The site on this target, a putative V-type ATPase subunit F from Treponema, posed a problem of covering hydrophobic surface. Nonpolar side chains from helices, strands and loops lay together, with a few charged loop residues among them, and a binder had to fit that uneven surface without stranding polar groups against it.

Target sequence: MRLGCHQVTYCIIGEQELVLGFSLVGVHGFVVHSPEEAARAFSQVTRPPSGDRPAQVLILTQRAMSYLREEVRAWQMQGELPFVVEVPALHEQGNVRTSLRESIRQVIGAKV

Starting binder, a 78-residue minibinder: SYDLILKLFKFFSKVARAKGLLSEEEVERKIKEAEENPSSAQEILDFLDKIINSTSDPDARDFLSWMYSVMKPIADAN

Backbone model:
């Protein structure tokens, strides 16, 4: 079990398929489904246990950012690490997010 | 940042191929070249921009533009 994103350069907070896809490229993260989960993950990344260094870059999916808008705004005004980066939403016609998610699952080999 | 950007480019290129939106051997050659001859994250992004501008399929262009929008801010961080 991973203890979080302490002592790493990059961390991600977002939905499962994106977090798993980024993990294949060495970016650790938190899968979140609610504002409460997102706030806990954000706190762990920005305020790590005593003695740990925070990540340098925090990647937020658009969904995670929607849960954290006020927290991120306040954080960025302080000018501290991690630097926050948003992954934009992919806009495809029809069931775009379902199609993106299926393609990511194919690449990571997570099929039933 | 170069290693991460290259890995993201490889990963999202595989996703694009799985979606049927990318079949260009030029991308595979660029990936191999970048692995053997590391340079800068911006060179990878410039190559992606070149492919975006030469792609006429709007679905492919939208996905490749999304890739650029994901990778650019990460490359600029640090």
């Amino acid at each position: 079990m991973r203890l979080g994103c302490h002592q790493v350069t990059y961390c991600i907070i977002g939905e499962q398929e994106l977090v798993l896809g980024f993990s294949l490229v060495g970016v650790h993260g938190f899968v979140v489904h609610s504002p409460e989960e997102a706030a806990r993950a954000f706190s762990q990344v920005t305020r790590p246990p005593s003695g740990d260094r925070p990540a340098q870059v925090l990647i937020l999916t658009q969904r995670a950012m929607s849960y954290l808008r006020e927290e991120v705004r306040a954080w960025q005004m302080q000018g501290e690490l991690p630097f926050v980066v948003e992954v934009p939403a992919l806009h495809e016609q029809g069931n775009v997010r379902t199609s993106l998610r299926e393609s990511i699952r194919q690449v990571i080999g997570a099929k039933v | 940042s170069y290693d991460l950007i290259l890995k993201l480019f490889k990963f999202f290129s595989k996703v694009a191929r799985a979606k049927g939106l990318l079949s260009e051997e030029e991308v595979e050659r660029k990936i191999k070249e970048a692995e053997e001859n590391p340079s800068s994250a911006q060179e990878i992004l410039d190559f992606l921009d070149k492919i975006i501008n030469s792609t006429s399929d709007p679905d492919a262009r939208d996905f490749l533009s999304w890739m650029y929008s994901v990778m650019k801010p990460i490359a600029d961080a640090n």

In the starting model, the binder's helix 1 lay against the target's helices around F22, V25 and V107, while helix 4 ran from the target's P88 loop onto its strands. All structures and binding changes described here were computed, and none was measured in the lab. Each round mutated the running best, initially the starting binder, and was compared with it.

## Round 1: positions 19, 70 and 74

K19N+V70D+I74F was predicted to diminish binding sharply. The variant could not be placed reliably, so its contacts were unknown. It gave up a lysine that had paired with the target's E92 and put a carboxylate where valine had met the target's V87 and P88. Either could have been costly, as could the bulkier ring at 74.

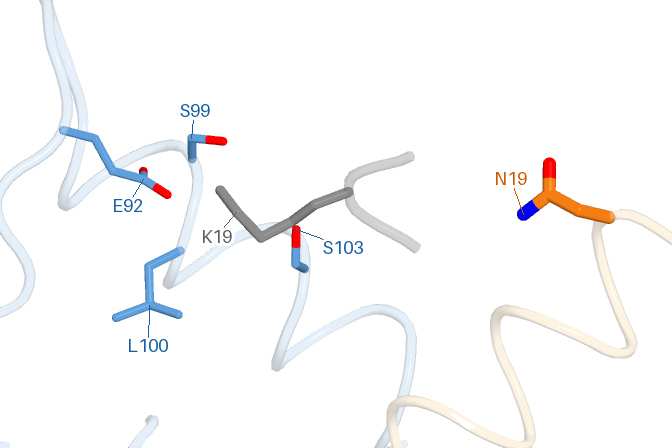
K19N near the target's E92, S99, L100 and S103, overlaid on the earlier pose, with the old side chain gray, the new one orange and target residues blue. In every panel, a dashed line is a polar contact in that particular model; the text counts only contacts that most of the models share.

## Round 2: positions 4, 66 and 69

L4Y+W66Y+S69V was computed to be strongly unfavorable, again with no dependable pose. Binder W66 had covered the target's P88, L90 and L100 and hydrogen-bonded to the P88 backbone. Tyrosine might not reproduce that geometry, but the mutations could not be judged separately.

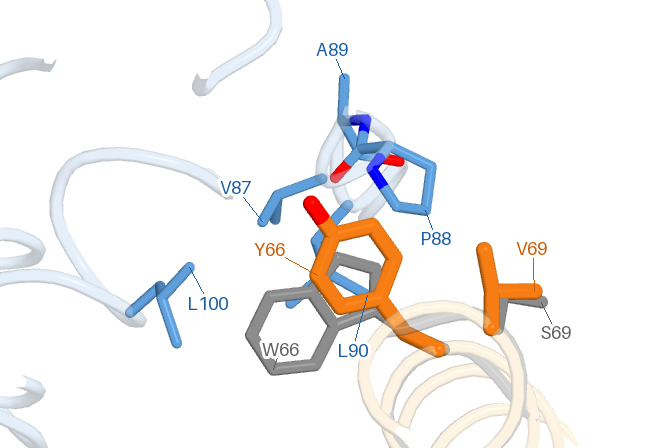
W66Y+S69V overlaid on the earlier pose, beside the target's P88, L90 and L100.

## Round 3: positions 7, 18 and 63

K7R+A18V+F63L left predicted binding essentially unchanged and was not kept. R7 added a hydrogen bond to the target's V25 backbone, V18 met the target's Q106, and position 63 traded the target's L90 for L100. The backbone bond from binder W66 moved from the target's P88 to A89. Gains and losses may have cancelled.

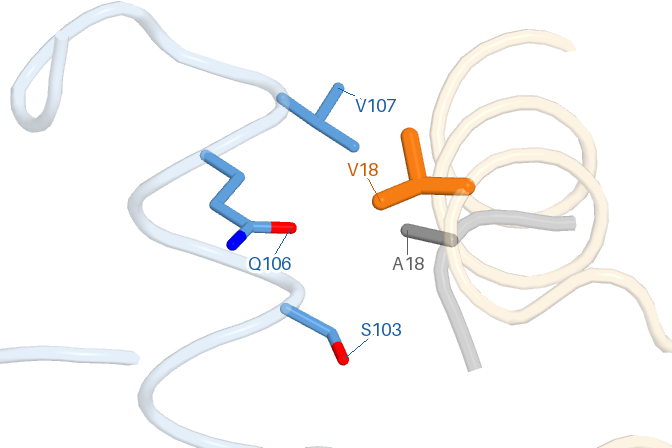
A18V beside the target's S103, Q106 and V107.

## Round 4: positions 1, 15 and 19

Binding was predicted to diminish with S1D+V15M+K19R. Arginine preserved the salt bridge to the target's E92, but M15 found no stable partner where valine had nestled against the target's S103, I104 and V107. That lost packing was a plausible cause, since position 1 stayed marginal.

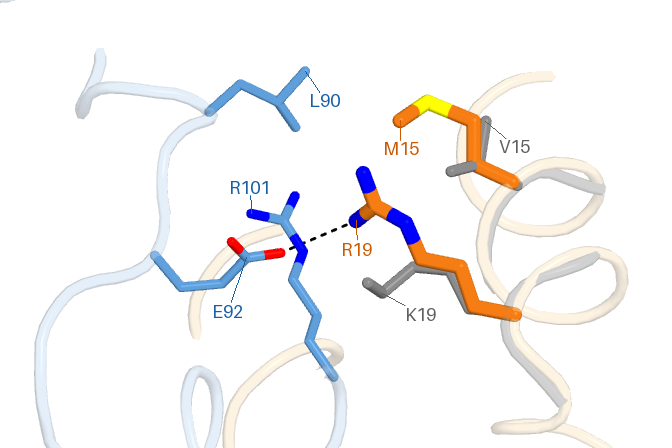
K19R+V15M with the target's L90, E92 and R101, the old binder overlaid on the new pose.

## Round 5: position 4

L4Q alone was computed to be highly unfavorable. Leucine had sat among the target's Y10, V25 and V27. Glutamine kept Y10 and hydrogen-bonded to the V25 backbone, but stopped packing against the valines. The polar bond apparently could not repay the lost hydrophobic contact.

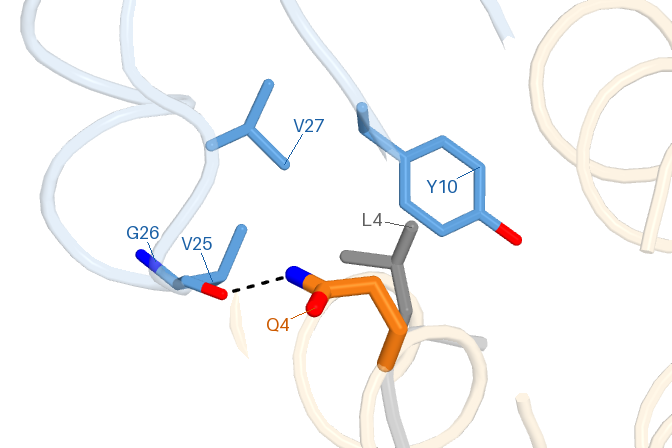
L4Q among the target's Y10, V25 and V27.

## Round 6: positions 1, 19 and 73

S1P+K19M+P73A was predicted to diminish binding. Methionine rested on the target's S99 and L100 but could not replace lysine's charge pairing with E92. A73 only grazed the target's V85, which proline had contacted, and position 1 remained peripheral. The missing salt bridge was a reasonable suspect, though it was not isolated.

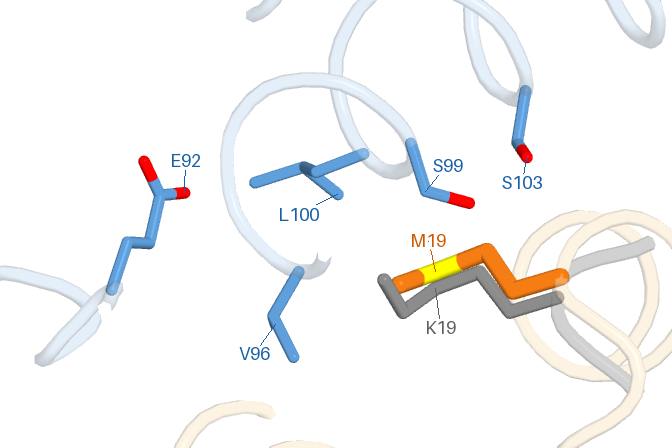
K19M near the target's E92, S99 and L100.

## Round 7: positions 15, 66 and 74

The combination V15H+W66F+I74M was computed to be unfavorable. H15 left the target's I104 and V107 for hydrogen bonds around V96, S99 and L100. F66, lacking the indole NH, lost the bond to the target's P88 backbone, and M74 no longer reached the target's Y10. The new polar contacts seemingly did not offset these losses.

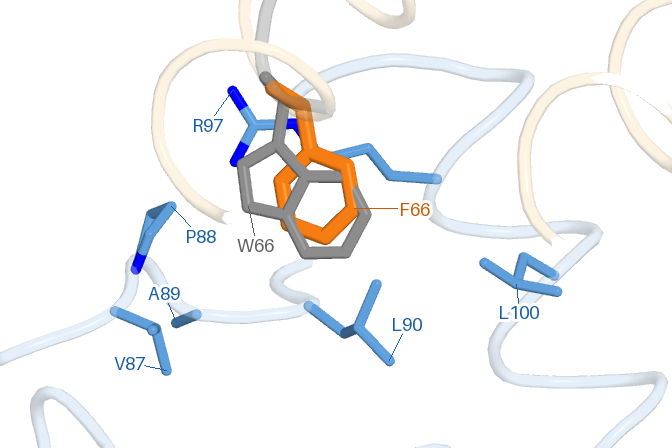
W66F with the target's P88, L90, R97 and L100.

## Round 8: position 4

A steep drop in binding was predicted for L4D. No trustworthy pose emerged. Aspartate is short and costly to strip of water, which probably made it a poor substitute for leucine against the target's V25 and V27.

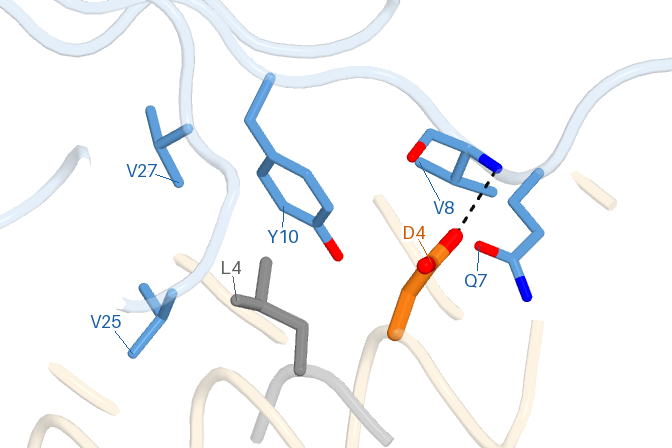
L4D near the target's Y10, V25 and V27.

## Round 9: positions 8, 12 and 62

L8E+F12L+D62E was computed to be very unfavorable. E8 still lay against the target's F22 and V25, bringing charge to a nonpolar patch, while L12 lost the contact phenylalanine had made with that same F22. Position 62 stayed at the fringe. The changes around F22 were the likelier cause.

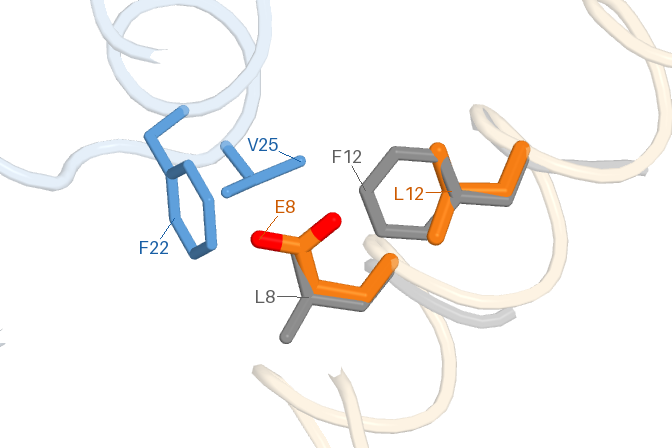
L8E+F12L facing the target's F22 and V25.

## Round 10: position 4

On its own, L4Y was predicted to diminish binding greatly. Tyrosine retained the target's Y10 but lost V25 and V27. With glutamine and aspartate also faring badly, the site appeared to need leucine's shape as well as its hydrophobicity. This mutation could have sufficed to explain round 2.

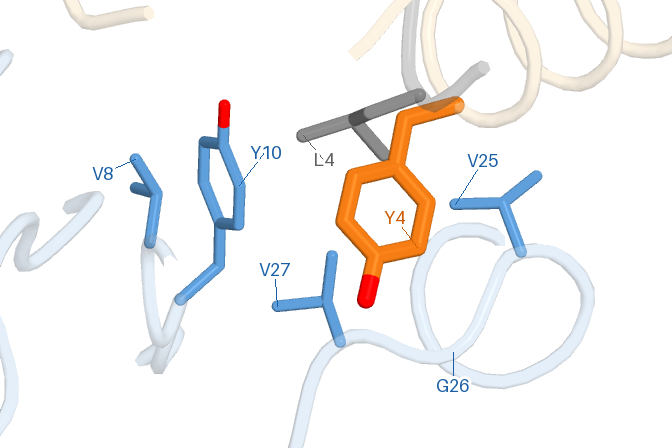
L4Y beside the target's Y10, V25 and V27.

## Round 11: position 70

V70Y was computed to be severely unfavorable. The ring kept the target's V87 and P88 and reached its L18 and F22, yet binder L8 lost the target's V25 and binder W66 lost its bond to the P88 backbone. Tyrosine was probably too bulky, disturbing the seating of both helices.

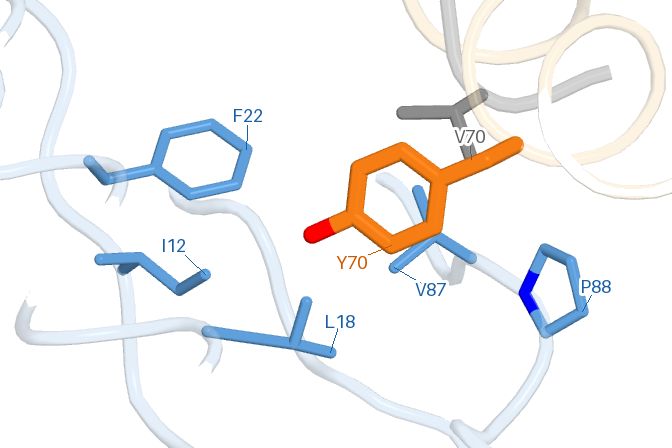
V70Y among the target's L18, F22, V87 and P88.

## Round 12: position 73

P73A alone was predicted to boost binding and became the running best. Alanine merely brushed the target's V85, E86 and V87, whereas proline had packed against V85, so direct contact did not explain the gain. Restoring a backbone NH may have regularized helix 4. The result also suggested that the loss in round 6 came from the other mutations.

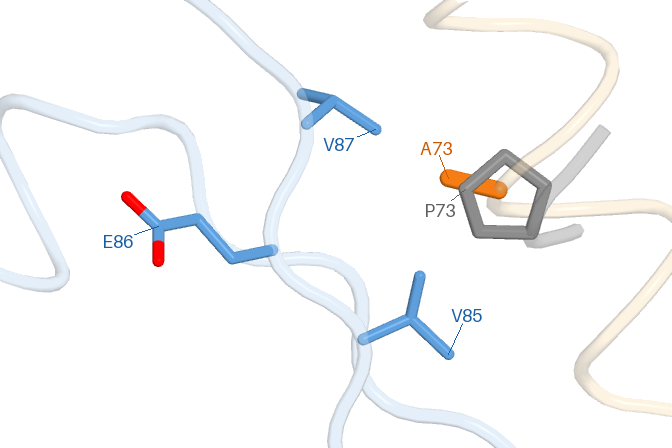
P73A alongside the target's V85, E86 and V87.

## Round 13: positions 1, 63 and 74

S1D+F63Q+I74M was predicted to diminish binding heavily. Q63 left the target's L90 for L100, M74 exchanged the target's V87 for V85, and D1 stayed marginal. Elsewhere, binder L4 lost the target's V27 and binder K19 lost its salt bridge. Despite some new packing, the interface seemed to have shifted away from useful contacts.

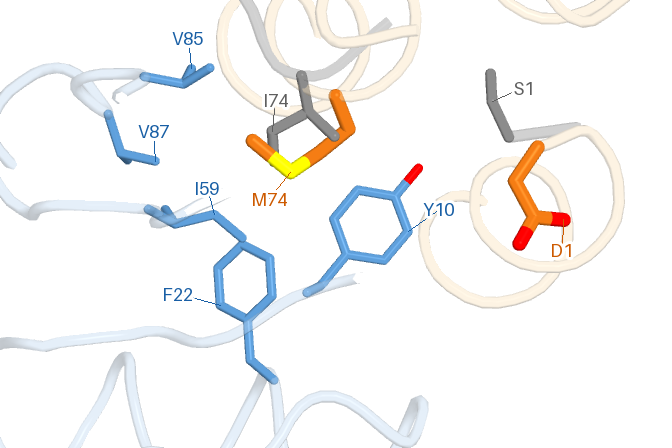
I74M+S1D with the target's Y10, F22, I59, V85 and V87.

## Round 14: position 63

Trimming the ring with F63A was computed to be unfavorable. Alanine met the target's L100 instead of L90, binder F11 lost the target's I104, and binder K19 swapped its E92 salt bridge for a hydrogen bond to the target's S99. A large side chain here may help seat the binder, although leucine had been tolerated alongside other mutations in round 3.

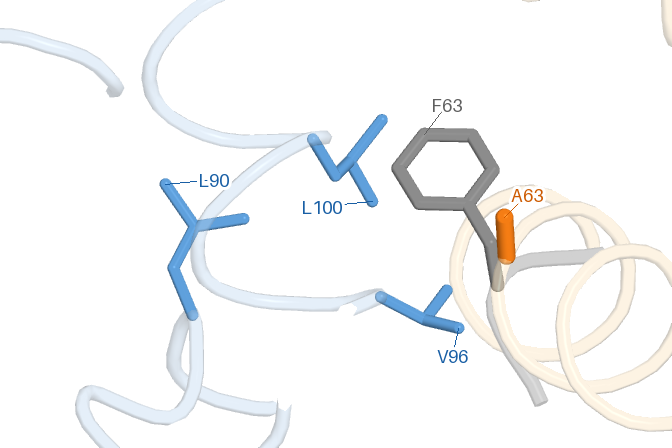
F63A near the target's L90, V96 and L100.

## Round 15: positions 30, 38 and 63

A boost in binding was predicted for K30Y+P38F+F63Y, which became the running best. Y63 kept an aromatic ring on the target's L90, while positions 30 and 38 had no lasting contact with the target before or after. The contacts offered no explanation, and credit could not be assigned to any one mutation.

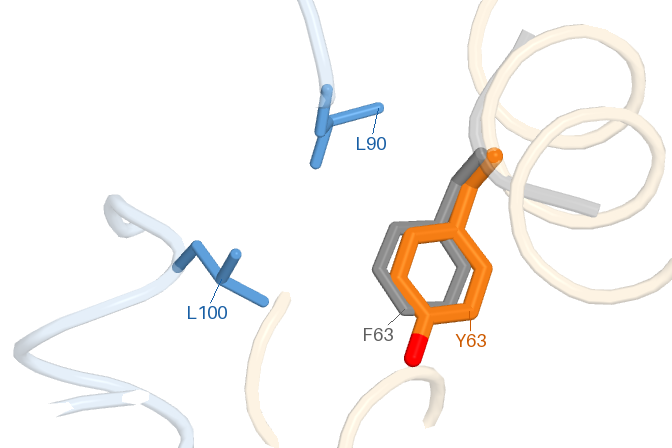
F63Y beside the target's L90 and L100.

## Round 16: position 73

The reversion A73P was computed to be unfavorable. Proline regained the target's V85, but neighboring binder I74 lost the target's V87. Together with round 12, this suggested that local helix geometry mattered more than proline's own contact.

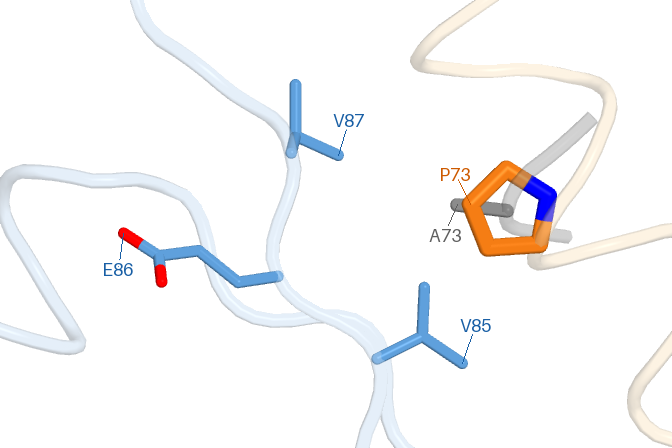
A73P next to the target's V85, E86 and V87.

## Round 17: position 15

V15T was computed to be roughly neutral, so valine stayed. Threonine contacted the target's S103, where valine had rested on I104 and V107. Its similar size and branching may explain why it was tolerated, whereas the larger methionine and histidine had appeared only in variants predicted to bind less well.

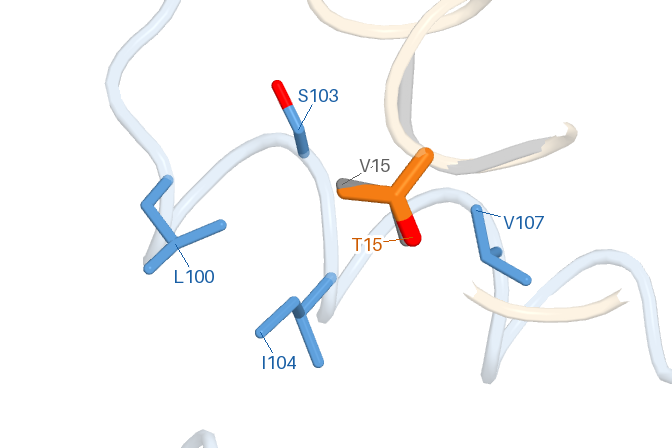
V15T near the target's S103, I104 and V107.

## Round 18: positions 1, 30 and 77

S1D+Y30L+A77K was predicted to diminish binding. K77 kept the target's V57 but traded F83 for V85, bringing a long, charged chain to a nonpolar surface, and binder F11 lost the target's L24. Positions 1 and 30 had little or no contact, though an indirect effect remained possible.

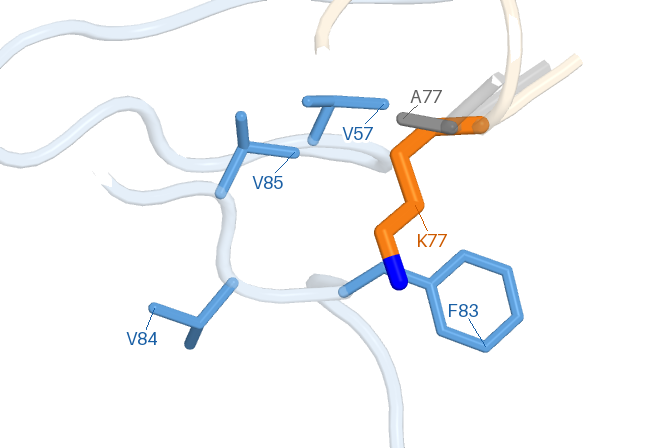
A77K against the target's V57, F83 and V85.

## Round 19: positions 18, 20 and 70

A18Y+G20D+V70L was computed to be favorable and was carried forward. Y18 extended its packing from the target's S103 and Q106 to V107, while D20 kept glycine's backbone hydrogen bond to the target's R97. L70 held the target's V87 and P88 and added F22, apparently without the disruption tyrosine had caused. Better hydrophobic coverage plausibly helped, but no mutation was isolated.

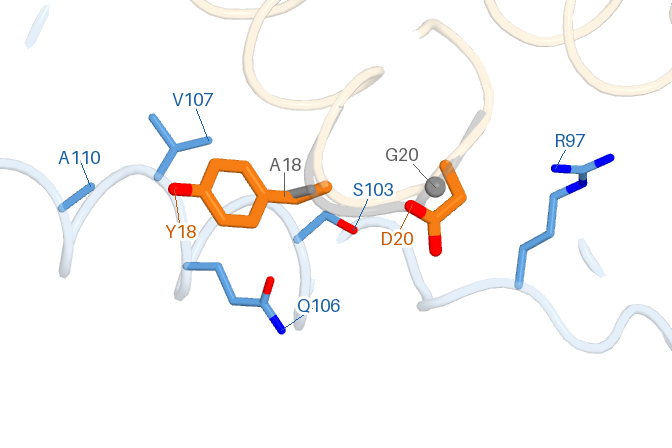
A18Y+G20D with the target's R97, S103, Q106 and V107.

## What the target wants

The round 19 design was the best overall, carrying A18Y+G20D+K30Y+P38F+F63Y+V70L+P73A. It had a confidently modelled interface and was predicted to bind far better than the starting binder.

Final sequence: SYDLILKLFKFFSKVARYKDLLSEEEVERYIKEAEENFSSAQEILDFLDKIINSTSDPDARDYLSWMYSLMKAIADAN

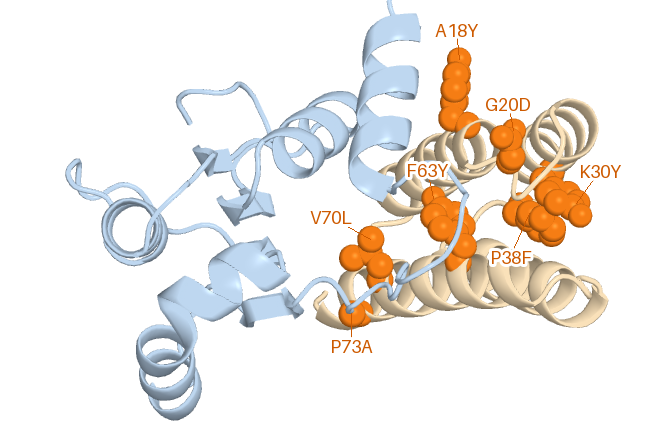
The final complex, with the target pale blue, the binder pale orange and side chains that differ from the start as orange spheres.

On helix 1, the predictions favored leucine at 4 against the target's Y10, V25 and V27, and a compact, branched residue at 15. The best design also kept L8 and F12 on the target's F22 and F11 against its I104 and V107, with Y18 alongside.

On helix 4, they favored an aromatic ring at 63 on the target's L90, a medium aliphatic chain at 70, and alanine over proline at 73. Binder W66 bonded to the target's P88 backbone, while I74 and A77 supplied nonpolar cover for the target's strands. Binder K19 paired with the target's E92, and binder D57 and D59 with its R97. Many of these residues were never varied alone, so their individual importance remained uncertain.

The clearest things to avoid, according to the predictions, were polar, charged or aromatic replacements at 4, tyrosine at 70, alanine at 63 and proline at 73. Charge at 8, 70 or 77 was suspect too, though tested only in combinations.